Student: What surface does this minibinder cover on its target, a cytidine deaminase from Bacteroidales?

The target sequence is MKELKIITTLKTYTYQELDSIDMQLIEAARQAMLNAYAPYSRFSVGCAALLTNNLIIQASNQENIAFPSGSCAEANTVNFAKAQYPDEAITALAIIAASGNNIVEFISPCGNCRQILAEVEHRQKHPFRILLAGKHEVCILNSASDLLPFGFNANIGSLRP

The starting binder is SMEELLEEAEDDPELARQLYEMLEARIKRLMAQLRRKRKELKNGNKGAKKEIKRLEKQLARTMMDDMMVMEMMMN

Folding the sequences together gives this model.
Amino acid sequence: MKELKIITTLKTYTYQELDSIDMQLIEAARQAMLNAYAPYSRFSVGCAALLTNNLIIQASNQENIAFPSGSCAEANTVNFAKAQYPDEAITALAIIAASGNNIVEFISPCGNCRQILAEVEHRQKHPFRILLAGKHEVCILNSASDLLPFGFNANIGSLRP
Amino acid sequence: SMEELLEEAEDDPELARQLYEMLEARIKRLMAQLRRKRKELKNGNKGAKKEIKRLEKQLARTMMDDMMVMEMMMN
């Protein structure tokens, strides 16, 4: 028997440790969160993506009484960014959430959103930082693969040379 | 002081709302100042570097205070 290890290291920062670019991205995510439509869960999420052309794209979760018809903030943000600016890469993504009005201190994307982010990172061939913003601290990950170790991507079952 | 106002706002929803609006406006102003100062640094104004650091500290504090006040407004 052999054991293989996958190690994910999480680094947390205070807001005073962030540069202004990261703070701007978090603020864009917070503004987007205020526009969430979440009457069923009361869980509002905002997301903002920084593109290589320095544009910031932001969106929020939009729930539906038929839950499968809802869309998450991460998907709305990255799918619009890729549809509108297909030649730009996402370099950073900020996510912030509130339960009611209470900012979630340690936000964790759902598994569906983790797969969406992993695919975008894979297809653009450029990693992006993920800022999981809380009220006091921000957790920064260097890649979507840190959220989804041993992930499912297009190389699985791809054509052989 | 901001600390005193935050303490007062815990028991005063109208003060909390007023503080929230003030903090929201301050965030926008600090971000605009940062954009201008980053352009000045890019154009060779070395003095802009020190001011950018000062503005970044103010922005971080303001964002944290703003999130605290947002929670207070709920009553």
């Amino acid at each position: 028997m052999k054991e293989l290890k996958i190690i994910t290291t999480l680094k947390t920062y205070t807001y005073q440790e962030l540069d202004s670019i990261d703070m701007q991205l978090i603020e864009a995510a917070r503004q987007a969160m205020l526009n969430a439509y979440a009457p069923y869960s009361r869980f509002s999420v905002g997301c903002a993506a920084l593109l290589t052309n320095n544009l910031i794209i932001q969106a929020s979760n939009q729930e539906n009484i038929a839950f499968p018809s809802g869309s998450c903030a991460e998907a709305n943000t990255v799918n619009f960014a890729k549809a509108q600016y297909p030649d730009e890469a996402i370099t950073a993504l900020a996510i912030i959430a509130a339960s009611g009005n209470n900012i979630v201190e340690f936000i964790s994307p759902c598994g569906n959103c983790r797969q969406i982010l992993a695919e975008v990172e894979h297809r653009q061939k450029h990693p992006f930082r993920i800022l999981l913003a809380g009220k006091h601290e921000v957790c920064i990950l260097n890649s979507a693969s840190d959220l989804l170790p041993f992930g499912f991507n297009a190389n699985i079952g791809s054509l052989r040379p | 002081s901001m600390e005193e106002l935050l303490e007062e706002a815990e028991d005063d929803p109208e003060l909390a709302r007023q503080l929230y609006e003030m903090l929201e406006a301050r965030i926008k102003r600090l971000m605009a100042q940062l954009r201008r100062k980053r352009k000045e640094l890019k154009n060779g104004n070395k003095g802009a570097k020190k001011e950018i650091k000062r503005l970044e500290k103010q922005l971080a504090r303001t964002m944290m205070d703003d999130m605290m006040v947002m929670e207070m407004m709920m009553n």

Tutor: Its second and third helices cover a largely helical face of the target. Y15, M23 and I26 offer nonpolar surface there, bordered by the polar S20, Q24, E27, R30 and Q31. Target loops add N101, N102, I103 and K135. Every structure and effect we discuss is a prediction, and none rests on binding measurements.

Student: Taking the start as our reference, what does mutating the binder with A60I+R61F do?

Tutor: Predicted affinity decreases sharply. In the third helix, A60 sits against target Y15 and Q16, while R61 only grazes Q16. The candidate has no reliable pose, so crowding by the bulkier side chains is only a guess.

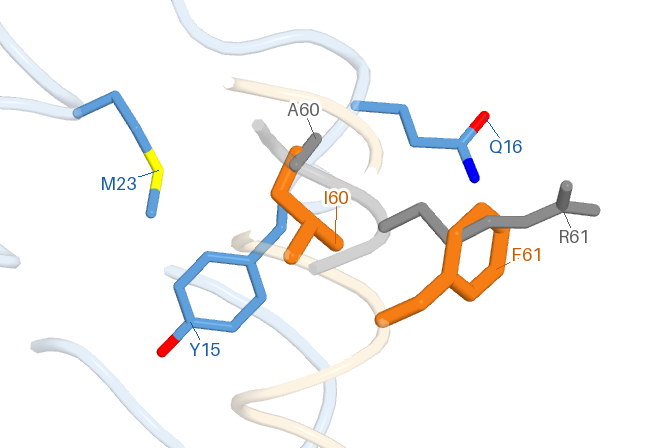
A60I+R61F near target Y15, Q16 and M23, with old side chains gray, new ones orange and target residues blue. In every panel, a dashed line is a polar contact in that particular model; the text follows the consensus of the predictions, so the two can differ.

Student: What about L34I+M64L?

Tutor: That gives a predicted gain and becomes the reference. Position 34, in the second helix, still touches target S20, and position 64, in the third, still meets Y15. Leucine may fit that ring better than flexible methionine, but the unchanged contacts don't reveal which mutation helps.

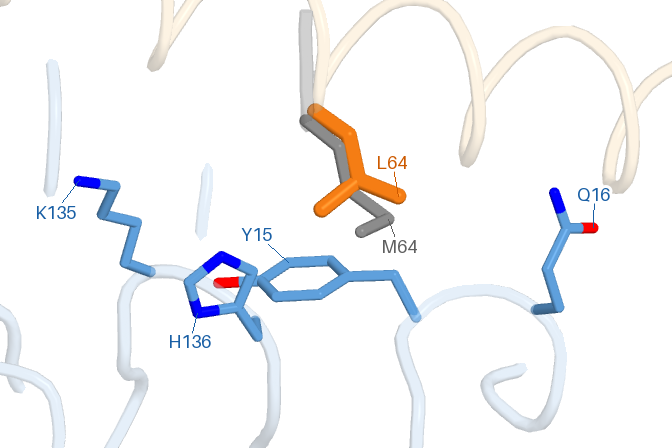
M64L beside target Y15, Q16, K135 and H136.

Student: How does R35T+R38H+M63Y compare?

Tutor: It brings a predicted loss. T35 gives up a faint contact with target Q24, and H38 keeps the hydrogen bond to S20 but leaves I21. Y63 retains target Y15, M23 and I26 and adds R30. However, binder E56 loses target M23 and binder M67 loses Y15, so the larger ring may displace its neighbors.

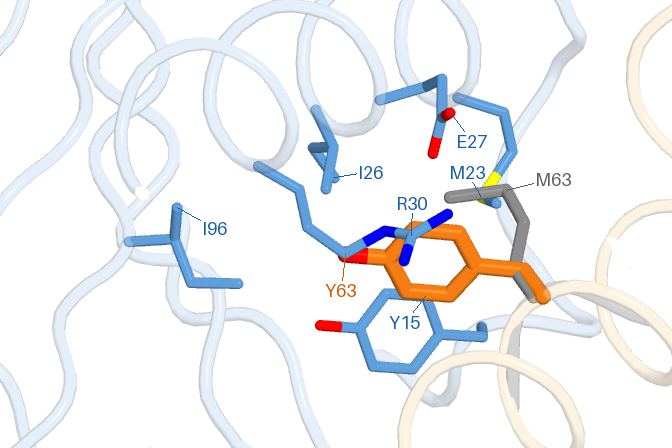
M63Y among target Y15, M23, I26, E27 and R30.

Student: And L59E+A60T+M74H?

Tutor: The predicted loss is large. L59 rests on target M23, whereas E59 merely brushes the similarly charged E27. T60 trades target Q16 for M23, H74 nearly lets go of N101, and the second helix sheds contacts too. Replacing nonpolar packing with a charge plausibly contributes.

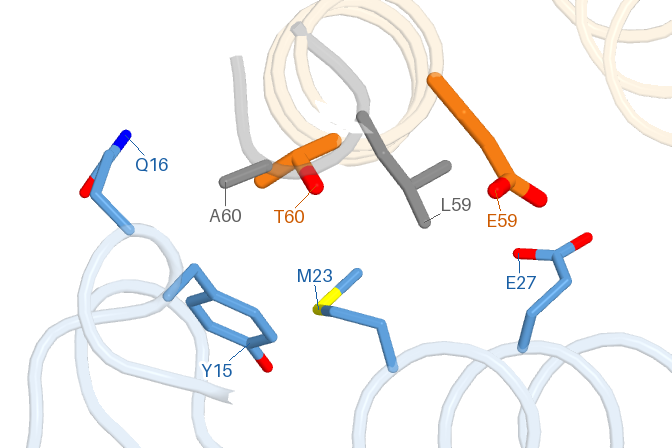
A60T+L59E with target Y15, Q16, M23 and E27.

Student: What happens with I27Y+M67L+E71K?

Tutor: Predicted affinity decreases steeply. Y27 and L67 keep their predecessors' partners. E71, late in the third helix, forms a salt bridge with target K135 and a hydrogen bond to the I103 backbone. K71 loses both and puts a positive charge near K135, which makes it the likeliest cause.

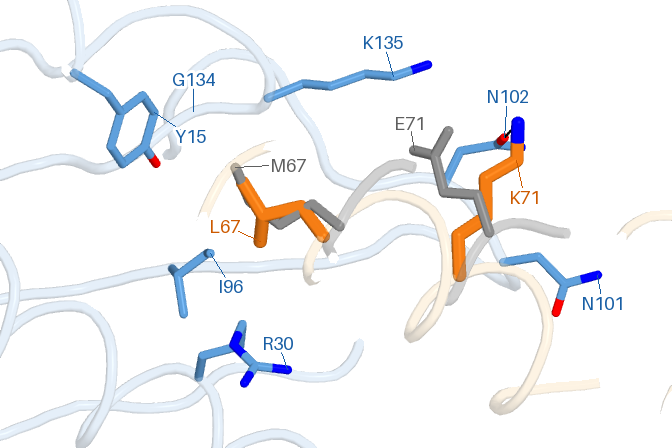
M67L+E71K with target Y15, R30, N101, N102 and K135.

Student: What is the result for E56I+D66Y?

Tutor: A large predicted loss, with no dependable placement of the binder. In the reference, E56 hydrogen-bonds to the side chain and backbone of target S20, and D66 pairs with R30. Isoleucine cannot make those hydrogen bonds and tyrosine lacks the charge, so either could matter.

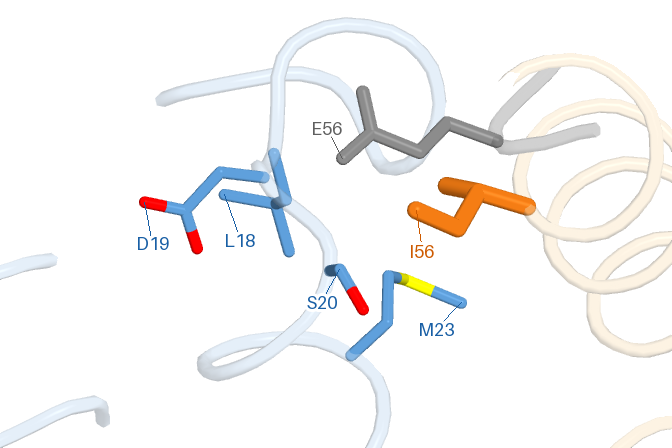
E56I beside target L18, D19, S20 and M23.

Student: How about Y20D+R35A?

Tutor: Predicted affinity decreases. Both lie in the second helix, at the fringe of the interface. Y20 skims target L34 and D20 skims R30 instead, while A35 drops the light touch on Q24. Binder E71 also loses target N102, but these small shifts don't clearly explain the result.

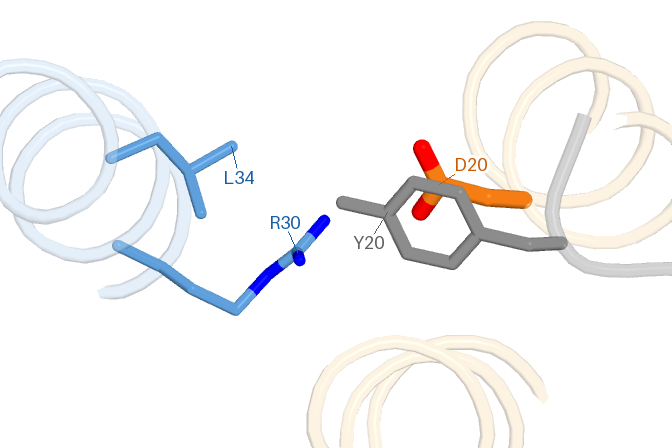
Y20D near target R30 and L34.

Student: Where does L64F+M67E land?

Tutor: At a large predicted loss, without a trustworthy pose. L64 leans on target Y15, and M67 nestles among Y15, R30, I103 and K135. Those basic neighbors might seem to invite glutamate, but it would probably replace methionine's nonpolar packing poorly. Phenylalanine may also be too bulky.

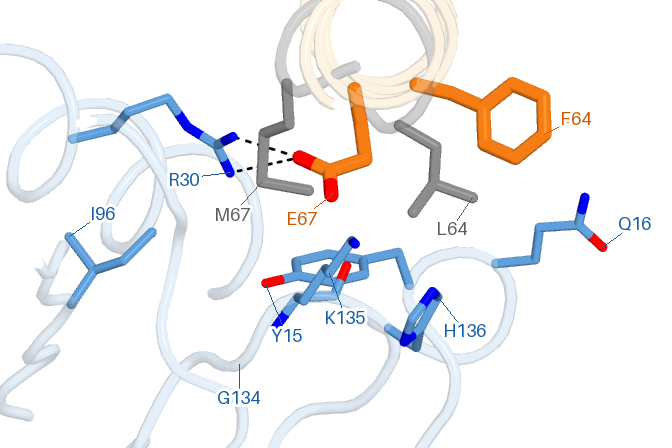
L64F+M67E with target Y15, Q16, R30, K135 and H136.

Student: Does A60M+D66E+E71M change things?

Tutor: Predicted affinity decreases greatly, and the binder's position becomes uncertain. The mutations enlarge the residue facing target Y15 and Q16, lengthen the acid paired with R30, and remove the charge paired with K135. Any of these could contribute.

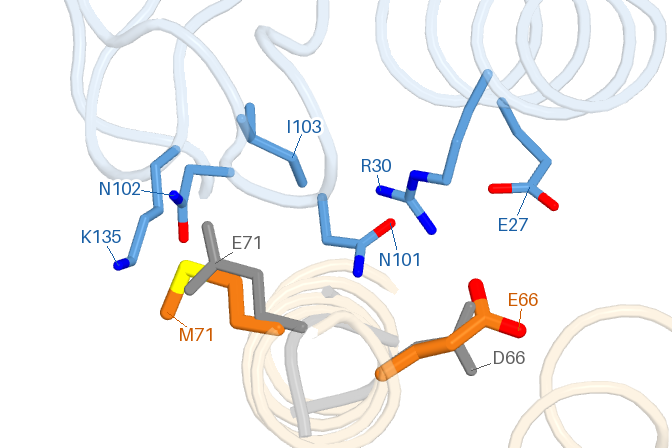
D66E+E71M, laid onto the reference's pose, with target E27, R30, N102, I103 and K135.

Student: What comes of R38E+L59E?

Tutor: A heavy predicted loss, and no convincing pose emerges. R38 hydrogen-bonds to target S20 and lies against I21, while L59 covers M23. Glutamates at both positions would add negative charge near the target's acidic D19 and E27, which may be unfavorable.

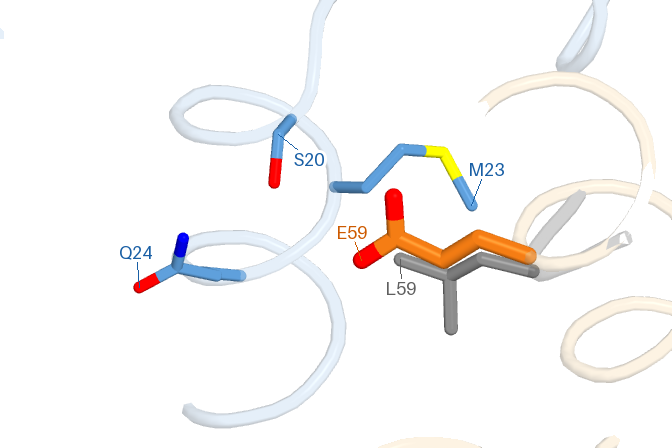
L59E near target S20, M23 and Q24.

Student: And M31F+M70Q?

Tutor: Predicted affinity increases, making this the reference. In the second helix, F31 keeps target Q24 and E27 and also reaches M23. In the third, Q70 exchanges methionine's contacts with target M33 and I103 for R30 and L34, hydrogen-bonding to R30. Broader packing and the new bond could each help.

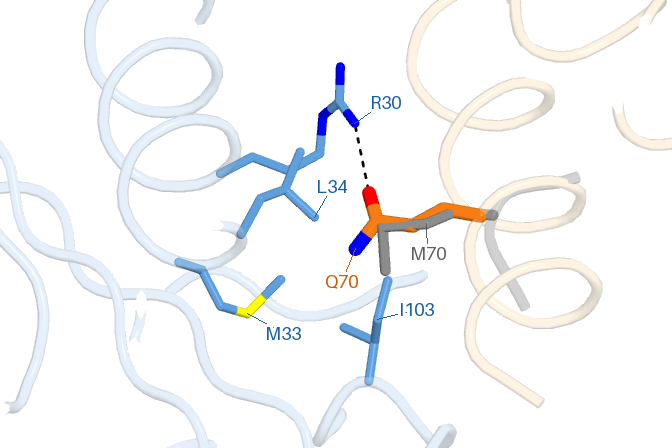
M70Q with target R30, M33, L34 and I103.

Student: How does M63P+Q70L fare?

Tutor: There is a large predicted loss, and the complex cannot be modelled with confidence. M63 spans target Y15, M23 and I26 from mid-helix, where proline would likely distort the backbone. L70 also cannot make glutamine's hydrogen bond to target R30.

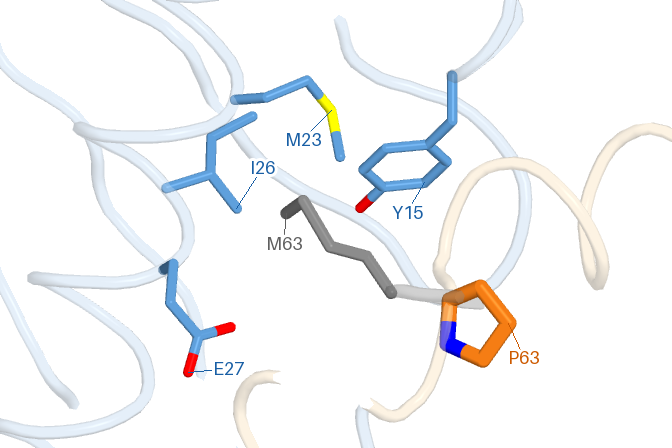
M63P facing target Y15, M23, I26 and E27.

Student: What do you make of I27V+F31V+N75F?

Tutor: Predicted affinity decreases. V27 still touches target E27, but V31 retains only Q24, losing M23 and E27. At the binder's tip, F75 hydrogen-bonds to target N101 through its backbone but lacks asparagine's packing there. Valine may be too short at 31, though that effect isn't isolated.

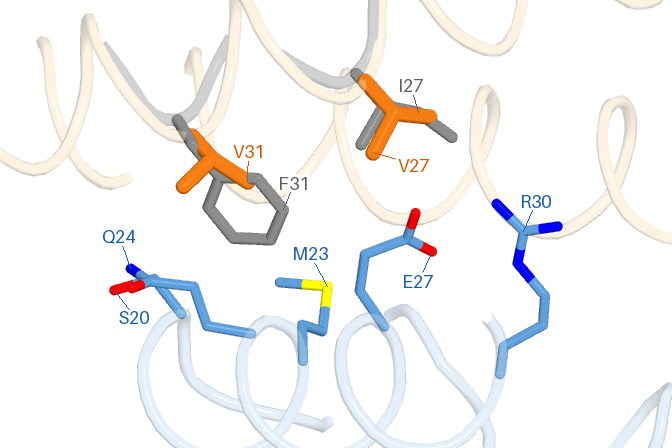
I27V+F31V with target S20, M23, Q24, E27 and R30.

Student: What about R61Q+M68D+V69A?

Tutor: The result is a predicted gain, and all three mutations enter the reference. Q61 grazes target Q16 as arginine does, and position 69 has no steady partner before or after. M68 has none either, but D68 forms a salt bridge with target K135. That is the most evident explanation, although the mutations come together.

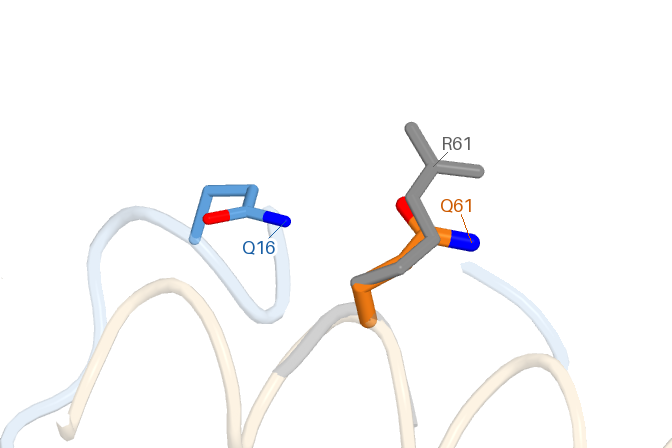
R61Q beside target Q16.

Student: And the pair L59V+A60V?

Tutor: Predicted affinity decreases substantially. V59 stays on target M23, and V60 adds M23 to Y15 and Q16. Yet binder E56 loses target D19 and M23, and binder M63 loses I26. Valine branches close to the backbone and favors helices less, so the pair may disturb how this helix sits.

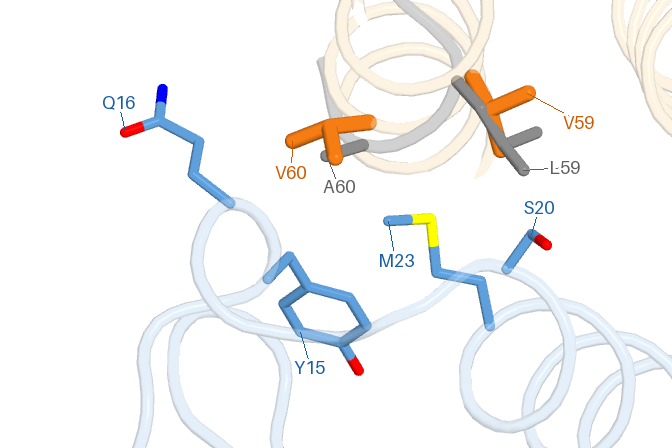
L59V+A60V with target Y15, Q16, S20 and M23.

Student: What follows from E56D+A60P?

Tutor: A large predicted loss. The shorter D56 still hydrogen-bonds to target S20, but loses the bond to its backbone and the packing against D19, S20 and M23. P60 keeps target Y15 and Q16 and adds M23, but may strain the helix. Glutamate's reach could matter as well as its charge.

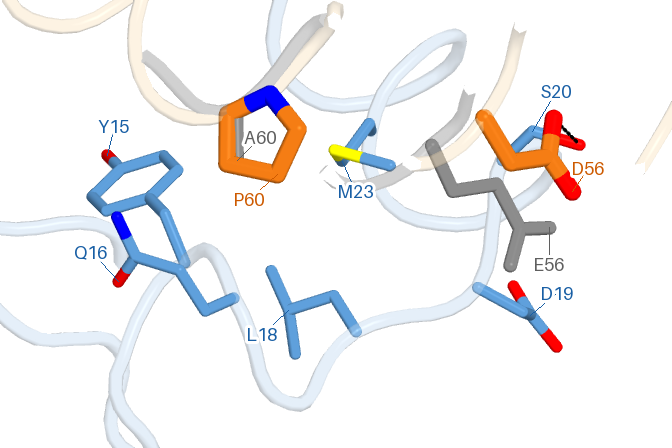
E56D+A60P with target Y15, Q16, D19, S20 and M23.

Student: How does E24R+E71Q turn out?

Tutor: It yields a predicted loss. In the second helix, R24 keeps the hydrogen bond to target Q31 and removes a like-charge clash with E27, but forfeits the salt bridge to R30. Q71 preserves the bond to the target's I103 backbone without the K135 salt bridge. The hydrogen bonds apparently don't make up for the missing charge pairs.

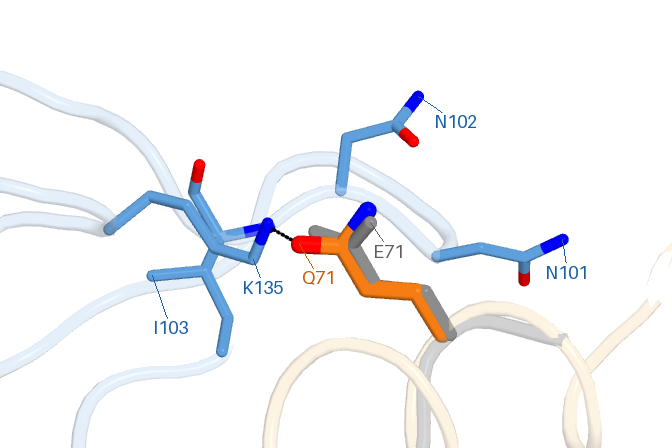
E71Q with target N101, N102, I103 and K135.

Student: What does I34A+R38Y+L59Q do?

Tutor: Predicted affinity decreases. A34 and Y38 hardly reach target S20, and the I21 contact disappears. Q59 stays against target M23 and gains a hydrogen bond to S20, while binder E56 loses one. The new bond seems too little to offset the loosening around that serine.

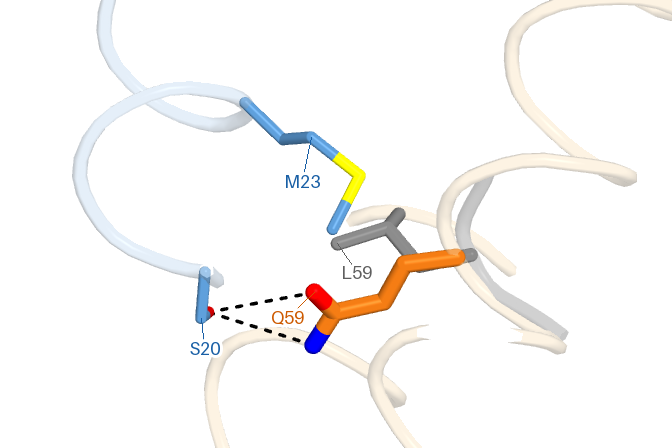
L59Q beside target S20 and M23.

Student: And E24Y+M67V?

Tutor: The predicted loss is large. Y24 lies against target E27 and Q31 without glutamate's salt bridge or hydrogen bond. V67 keeps target R30, I103 and K135 but falls short of Y15. Binder D66 and Q70 also lose their polar bonds to target R30, so weakening around that arginine probably contributes.

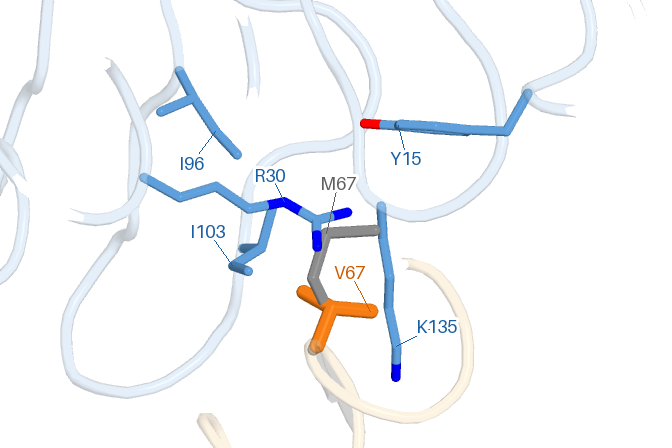
M67V with target Y15, R30, I96, I103 and K135.

Student: Which design comes out best overall?

Tutor: The reference carrying M31F+L34I+R61Q+M64L+M68D+V69A+M70Q. It shows a large predicted gain over the start, with a confidently modelled interface.

Its sequence is SMEELLEEAEDDPELARQLYEMLEARIKRLFAQIRRKRKELKNGNKGAKKEIKRLEKQLAQTMLDDMDAQEMMMN

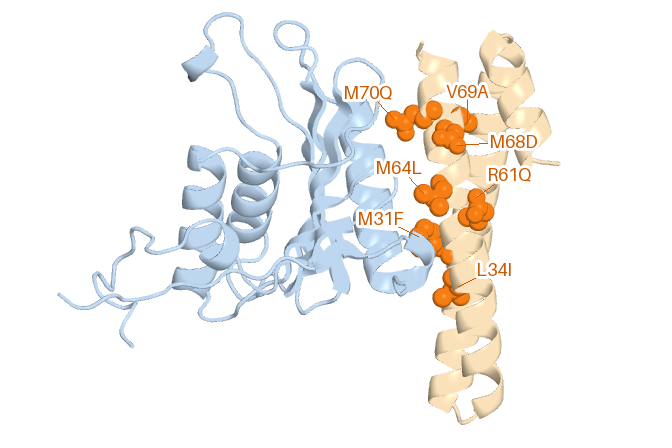
The final complex, with the target pale blue, the binder pale orange and side chains that differ from the start as orange spheres.

Student: So what does this target want from a binder?

Tutor: The predictions favor a nonpolar center edged with well-matched polar groups, though every candidate combines mutations, so individual preferences are inferred. Binder F31, L59, M63, L64 and M67 cover the patch around target Y15 and M23, with an aromatic ring at 31 and aliphatic or methionine side chains at the rest. Alanine appears to suit 60, since every candidate replacing it has a large predicted loss.

At the edges, the predictions favor binder E56 and R38 hydrogen-bonding to target S20, with I34 alongside. Target R30 takes acids at binder 24 and 66 and an amide at 70, while target K135 takes acids at 68 and 71. They argue against removing those salt bridges, putting charge at 59 or 67, shortening 31, 56 or 67, adding a ring at 63 or 64, and placing proline within the third helix.